The site on this RiboL-PSP-HEPN domain-containing protein from Pseudomonadota posed a problem of covering oily surface. Its mostly helical face displayed phenylalanines, leucines and a tryptophan among lysines and an arginine, so a binder had to shield nonpolar groups from water while accommodating the charges beside them. All structures here were modeled, and every effect on binding should be read as a prediction drawn from them, not a measurement.

Target sequence: MQSAYFKEAALSEGRRKLSRRKQYEQRTELERIESQWKKMTGLHTREEWSAAVVRAATAAEISANLAIRREFSTRSQFDEKLVNSFLKWANGLDGKMSKLLLPLLEGQEHHAAVSRLYRLAKAVNEKRNAIAHRGEFCNEAEASAVVAKSKEFVLGLVRLYEPNFTLRDEC

Starting minibinder, 79 residues: NEFLDHAEFFLYLFKQLREKAKEGTLSPDERVLYNYLRDFLEEVAILTDEDIERMAGGSEELTRRFKELFRQILQVFNQ

The two are predicted to dock like this:
Amino acid sequence: MQSAYFKEAALSEGRRKLSRRKQYEQRTELERIESQWKKMTGLHTREEWSAAVVRAATAAEISANLAIRREFSTRSQFDEKLVNSFLKWANGLDGKMSKLLLPLLEGQEHHAAVSRLYRLAKAVNEKRNAIAHRGEFCNEAEASAVVAKSKEFVLGLVRLYEPNFTLRDEC
Amino acid sequence: NEFLDHAEFFLYLFKQLREKAKEGTLSPDERVLYNYLRDFLEEVAILTDEDIERMAGGSEELTRRFKELFRQILQVFNQ
Repeated sequence: MQSAYFKEAALSEGRRKLSRRKQYEQRTELERIESQWKKMTGLHTREEWSAAVVRAATAAEISANLAIRREFSTRSQFDEKLVNSFLKWANGLDGKMSKLLLPLLEGQEHHAAVSRLYRLAKAVNEKRNAIAHRGEFCNEAEASAVVAKSKEFVLGLVRLYEPNFTLRDEC
Repeated sequence: NEFLDHAEFFLYLFKQLREKAKEGTLSPDERVLYNYLRDFLEEVAILTDEDIERMAGGSEELTRRFKELFRQILQVFNQ
């Protein structure tokens, strides 16, 4: 009885610590998404169209990281360091969606919704690459369209895991 | 060298999953990782000598590690 009691207390204590750590890390990613979005909104208001698109794409990529981490954490057999390595060497937003998140969701409840969101991710990623790698200019209409697609992607994806998540458009 | 450290570890992990693939015992999640790792290693295997020299920064030690990694990747893919 005394040994079983101490084992149960130790397991309960360890379980609580792990839960708090995961909640802190998840909240930090949500805060980084919000921070990138706030910076994007400021850039868009200042008519810095290309920079705004890059920030919106960054928010989308962090959202994909969050979803991938949540899916791996429910599988428990893969530690956080391994997941970090997979995210580090994935080929950006498109690679994260096509090689990790969507394959993990195959046959799962969220697959159809995330497949539809992937179309938005491809459009965002293509415009971001055009700006960052090919030096293309981005006008107001193009930036606003990509920002809108990014917002729909970020909200649609993050709310699958955090139903109350919102983005502020204030400058 | 962070890239070499990760690539060598990914090759090790791929070898473990390949044995499960041969036996048909990969779980669905392990198949996702197997495919991800295979794609990564295939991209490493097509790096040119010029790419390697640039990534190795002229280091003979790093160049040897890259060439050994390529040899092992090709061996694994050829069985």

The binder met the target with its first two helices. Each round tested a mutation in the parent sequence, meaning the best-ranked binder up to that point.

## Round 1: arginine at position 2

Arginine in place of Glu2, in helix 1, ranked far lower than the starting sequence. The glutamate had lain against target Lys88 and formed a salt bridge with it, whereas the variant could not be placed reliably on the target. Reversing the charge probably turned attraction into repulsion.

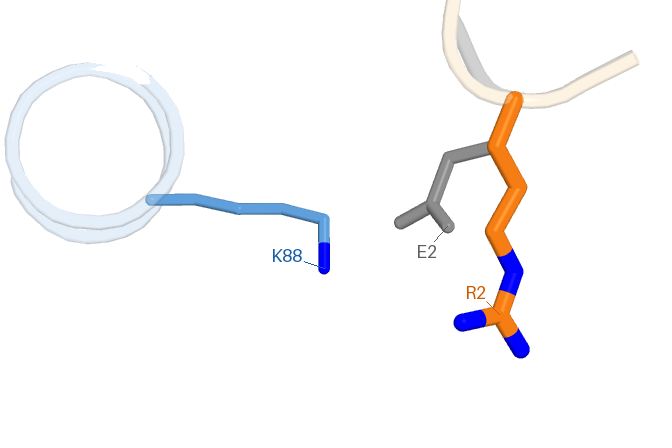
Arginine (orange) in place of Glu2 (gray) near target Lys88 (blue), with the variant overlaid on the parent's pose. In every panel, a dashed line is a polar contact in that particular model; the description keeps to bonds found in a majority of the models.

## Round 2: glutamate at position 32

With glutamate in place of Val32, in helix 2, predicted affinity decreased sharply. Valine had rested on target Pro103 and Leu104, and without it no dependable binding arrangement emerged. A carboxylate there would presumably have to shed water with no polar partner to compensate.

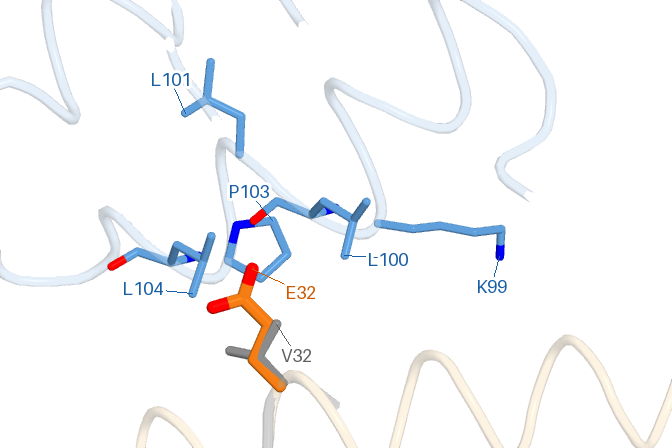
Glutamate in place of Val32, overlaid on the parent's pose near target Leu100, Pro103 and Leu104.

## Round 3: valine at position 40

Valine in place of Phe40, in helix 2, underperformed badly in silico. Both side chains touched target Trp89, which binder Val44 now reached too, while binder Glu2 stopped packing against target Lys88. A small, branched side chain likely covered the broad indole ring less well than phenylalanine had.

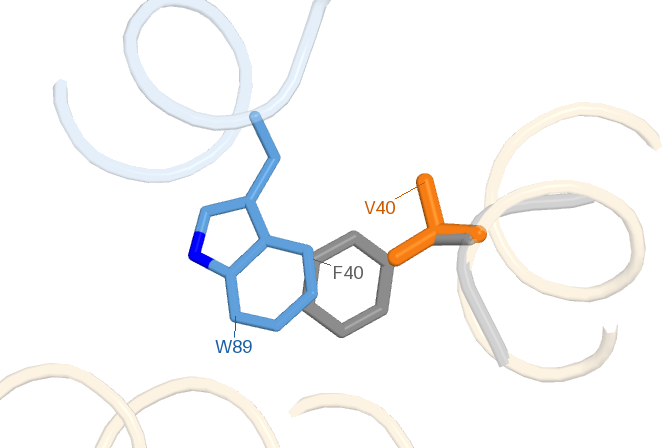
Valine in place of Phe40, beside target Trp89.

## Round 4: glutamine at position 9

Glutamine in place of Phe9, in helix 1, improved predicted binding, and this variant became the parent sequence. Phenylalanine had leaned on target Leu82, but glutamine made no lasting target contact, and binder His6 lost its hydrogen bond to target Ser85. These losses did not explain the gain, though a polar side chain may have better suited a partly exposed position.

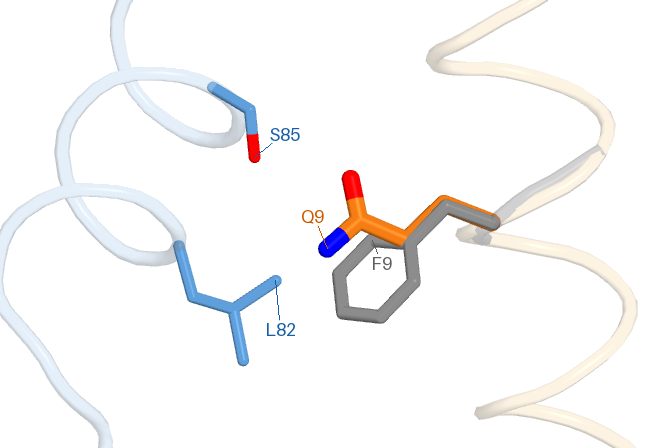
Glutamine in place of Phe9, near target Leu82 and Ser85.

## Round 5: arginine at position 32

Arginine in place of Val32 ranked far below the new parent sequence. Where valine had fitted against target Pro103 and Leu104, the variant yielded no trustworthy pose. Both signs of charge had now fared poorly, suggesting that this patch called for a nonpolar partner.

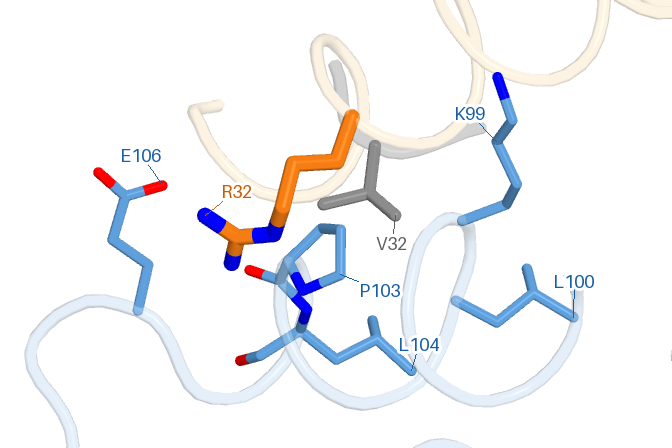
Arginine in place of Val32, overlaid on the parent's pose near target Pro103, Leu104 and Glu106.

## Round 6: leucine at position 40

Leucine in place of Phe40 greatly reduced predicted binding. It still met target Trp89, as phenylalanine had. Taken with the valine result, this implied that nonpolar contact alone was insufficient and that the tryptophan was better matched by a large, flat aromatic ring.

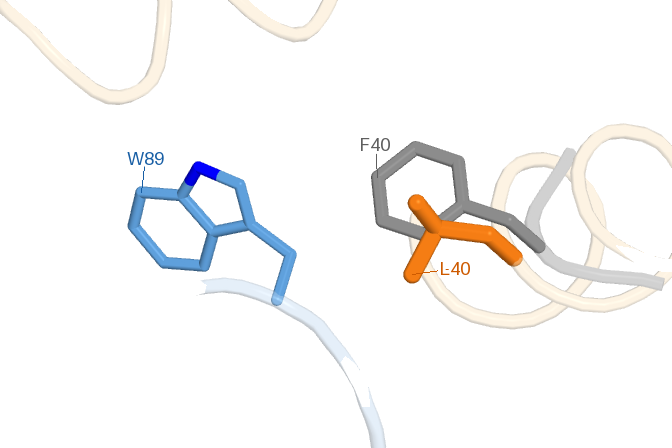
Leucine in place of Phe40, beside target Trp89.

## Round 7: phenylalanine at position 36

Phenylalanine in place of Tyr36, in helix 2, left predicted binding essentially unchanged. The ring still lay against target Phe86, Ala90 and Leu100, but removing the hydroxyl ended hydrogen bonds to the backbone of target Phe86 and Trp89. Those bonds apparently added little, perhaps because they only replaced bonds to water. The parent sequence kept tyrosine.

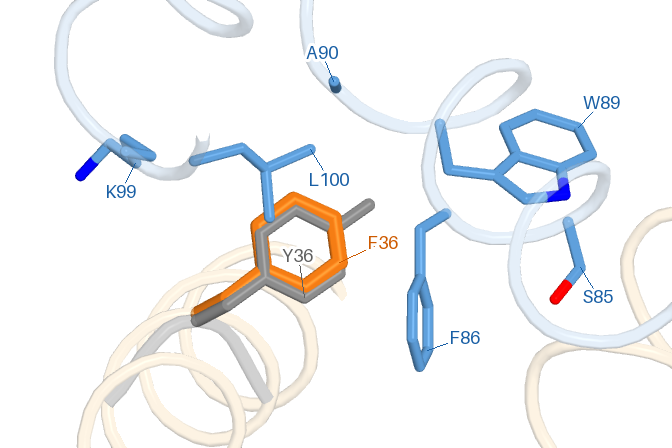
Phenylalanine in place of Tyr36, among target Phe86, Trp89, Ala90 and Leu100.

## Round 8: valine at position 36

Valine in place of Tyr36 was expected to hurt binding. It retained target Phe86 but lost Ala90, Leu100 and the backbone hydrogen bonds. The binder shifted, and although its Phe10, Leu13 and Leu37 picked up contacts, its Phe3 and His6 left target Trp89. The ring, which phenylalanine had preserved, seemed to keep the binder seated.

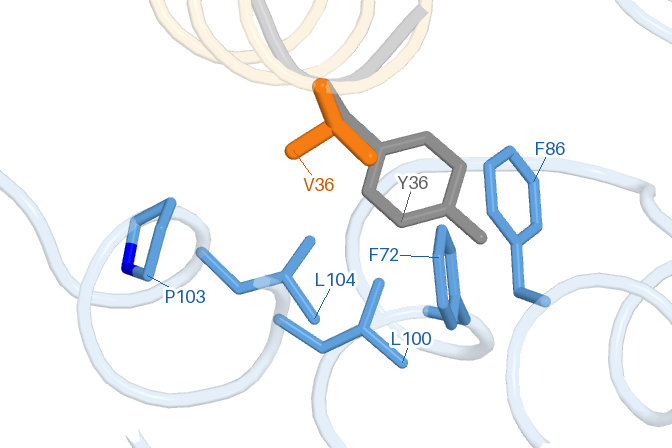
Valine in place of Tyr36, near target Phe72, Phe86 and Leu100.

## Round 9: tyrosine at position 10

Tyrosine in place of Phe10, in helix 1, brought a large decrease in predicted affinity. Phenylalanine had nestled against target Ser85, Phe86 and Trp89. Tyrosine hydrogen-bonded to the serine's side chain and backbone but packed only against Phe86. The pose moved, separating binder Leu13 from target Phe86 and binder Leu33 from target Phe72. Accommodating the hydroxyl probably cost more in packing than the new bonds repaid.

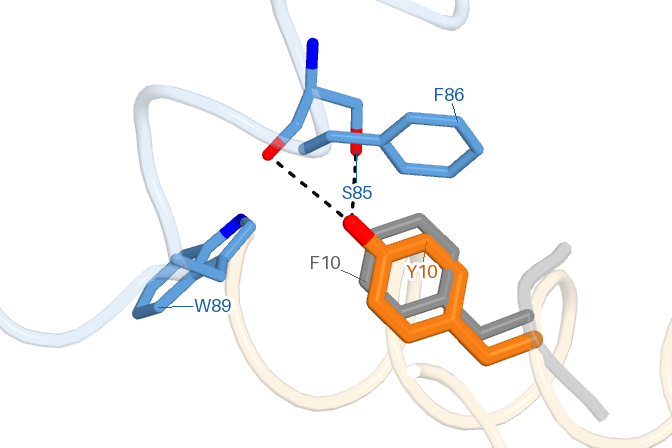
Tyrosine in place of Phe10, with target Ser85, Phe86 and Trp89.

## Round 10: asparagine at position 33

Asparagine in place of Leu33, in helix 2, ranked much lower. Leucine had occupied a cluster formed by target Phe72, Phe78 and Phe86, and the variant's position on the target was left uncertain. Although similar in size to leucine, asparagine carries an amide, which likely lacked good hydrogen-bonding partners among those rings.

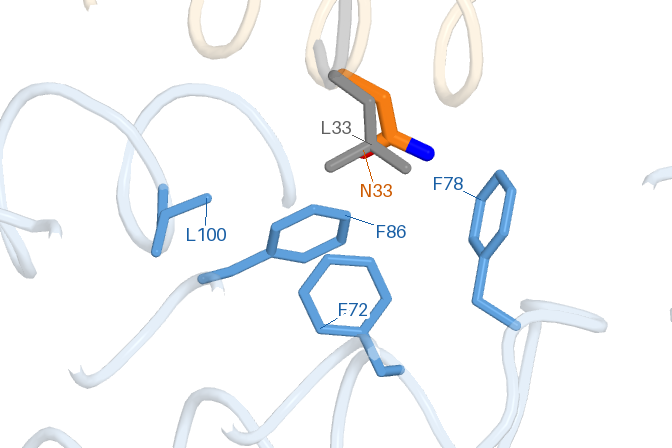
Asparagine in place of Leu33, overlaid on the parent's pose near target Phe72, Phe78 and Phe86.

## Round 11: glycine at position 42

Glycine in place of Glu42, in helix 2, ranked about level with the parent sequence and was not retained. Neither residue engaged the target consistently, which plausibly accounted for the tie. Glycine tends to destabilize helices, but no such penalty was evident in the ranking.

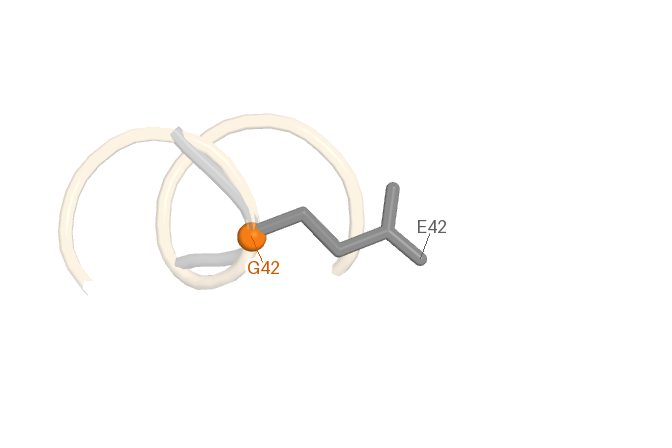
Glycine in place of Glu42, with no target residue near enough to draw.

## Round 12: valine at position 33

Valine in place of Leu33 outperformed the parent sequence in silico and was carried forward alongside Gln9. It preserved leucine's contacts with target Phe72, Phe78 and Phe86. Binder Leu13 and Glu30 now reached target Phe78 as well, although binder Asp29 lost its salt bridge to target Arg75. A shorter side chain that remained nonpolar may have let its neighbors settle closer to the aromatic cluster.

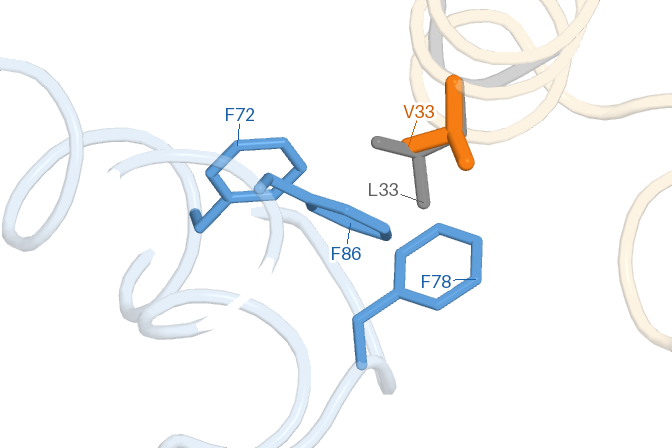
Valine in place of Leu33, among target Phe72, Phe78 and Phe86.

## Round 13: arginine at position 43

With arginine in place of Glu43, in helix 2, predicted affinity hardly moved, so glutamate stayed. Glutamate had held no regular contact with the target, and arginine only grazed target Asn91. The position was probably too peripheral for its charge to matter much.

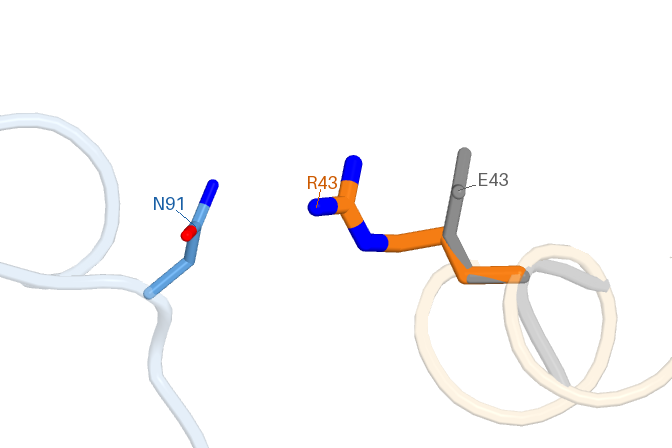
Arginine in place of Glu43, near target Asn91.

## Round 14: leucine at position 6

Leucine in place of His6, in helix 1, reduced predicted binding. Histidine had touched target Ser85 and Trp89 and hydrogen-bonded to the tryptophan. Leucine kept only the packing with Trp89, while binder Tyr36 gained contact with target Lys99. Histidine's combination of a flat ring and polar nitrogens appeared to suit this spot better than plain hydrocarbon.

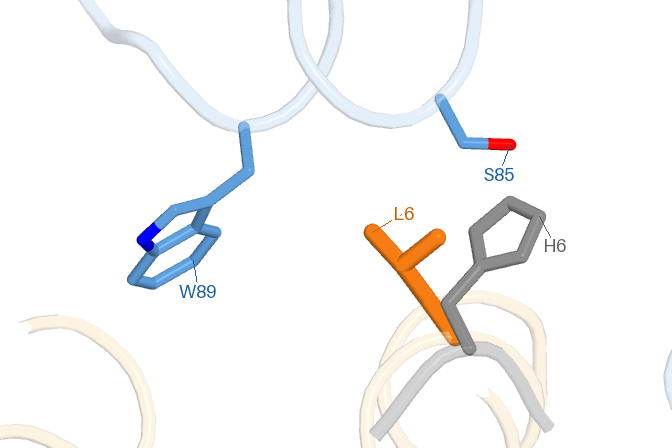
Leucine in place of His6, beside target Ser85 and Trp89.

## Round 15: tyrosine at position 39

Tyrosine in place of Asp39, in helix 2, was expected neither to help nor to hurt appreciably, and it was not adopted. Aspartate's salt bridge with target Lys99 gave way to packing against the same residue. Lysine offers both a charged tip and a hydrocarbon stem, so one interaction may have substituted for the other.

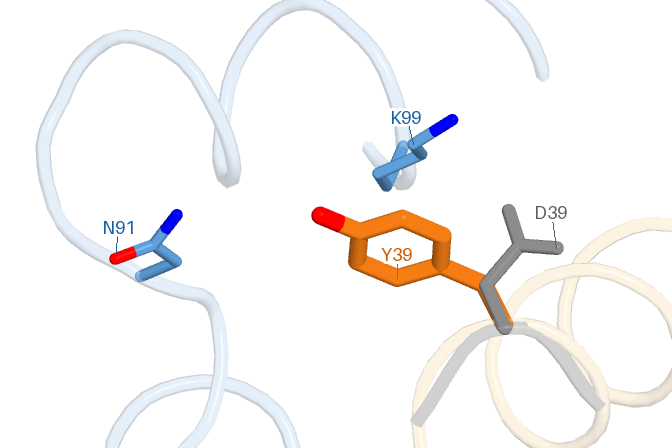
Tyrosine in place of Asp39, near target Asn91 and Lys99.

## Round 16: phenylalanine at position 32

Phenylalanine in place of Val32 underperformed by a wide margin in silico. The ring added target Phe72 and Leu100 to valine's partners, Pro103 and Leu104, but the binder was displaced. Its Leu13 lost target Phe78 and Phe86, its Asp29 traded target Ser76 for the Arg75 salt bridge, and its His6 met target Lys88. The extra bulk likely disturbed the fit elsewhere, so size appeared to matter here as well as polarity.

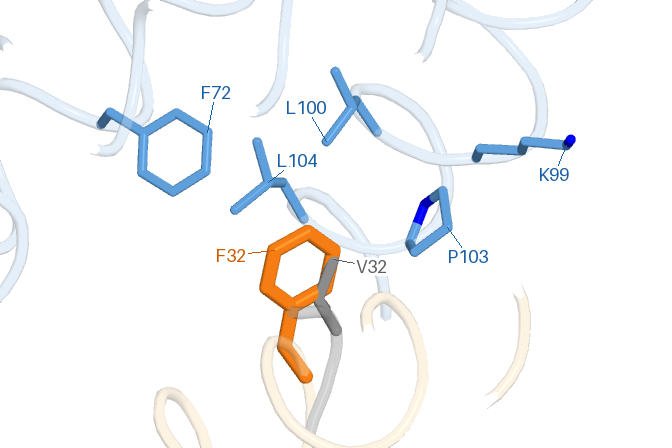
Phenylalanine in place of Val32, with target Phe72, Leu100, Pro103 and Leu104.

## Round 17: valine at position 36

Valine in place of Tyr36, this time in the parent sequence carrying Val33, ranked far lower. It touched target Phe86, Trp89 and Leu100 but lacked tyrosine's packing with Ala90 and hydrogen bonds to the backbone of Phe86 and Ala90. The pose shifted, bringing binder Phe10 to target Leu82 and binder Asp29 to target Arg75. As in round 8, binder Phe3 and His6 came away from target Trp89, reinforcing the inference that a ring on helix 2 helped position helix 1.

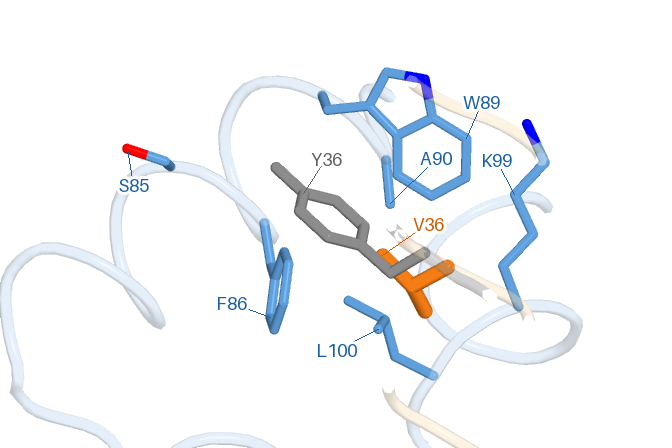
Valine in place of Tyr36, among target Phe86, Trp89, Ala90 and Leu100.

## What the predictions favored

The best design overall was the round 12 variant, with glutamine in place of Phe9 and valine in place of Leu33. It ranked far higher than the start, and its interface was modeled with confidence.

Final sequence: NEFLDHAEQFLYLFKQLREKAKEGTLSPDERVVYNYLRDFLEEVAILTDEDIERMAGGSEELTRRFKELFRQILQVFNQ

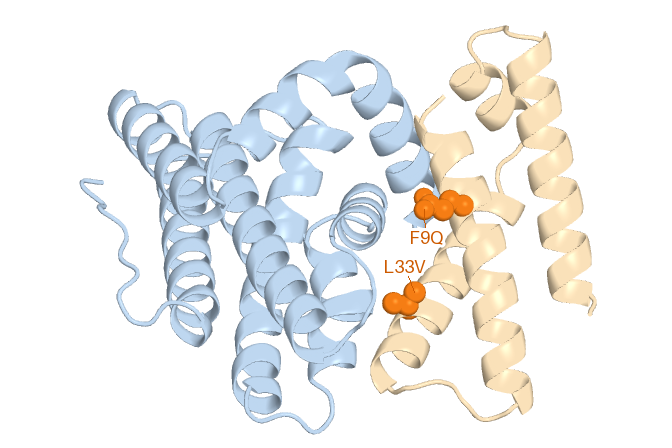
The whole final complex, with the target pale blue, the binder pale orange and side chains that differ from the start as orange spheres.

The predictions favored a binder that covered the target's Phe86 and Trp89 region with rings: phenylalanine at binder positions 10 and 40, histidine at 6, and tyrosine or phenylalanine at 36. They preferred compact, nonpolar valine at 32, facing target Pro103 and Leu104, and at 33, facing the target's phenylalanine cluster. Toward the edges, they favored glutamate at 2 opposite target Lys88 and glutamine over phenylalanine at 9, while positions 39, 42 and 43 tolerated the mutations tried.

The changes to avoid, by the same predictions, were charge or bulk at 32, a polar amide at 33, a hydroxyl on the ring at 10, positive charge at 2, and aliphatic replacements for the rings at 6, 36 and 40.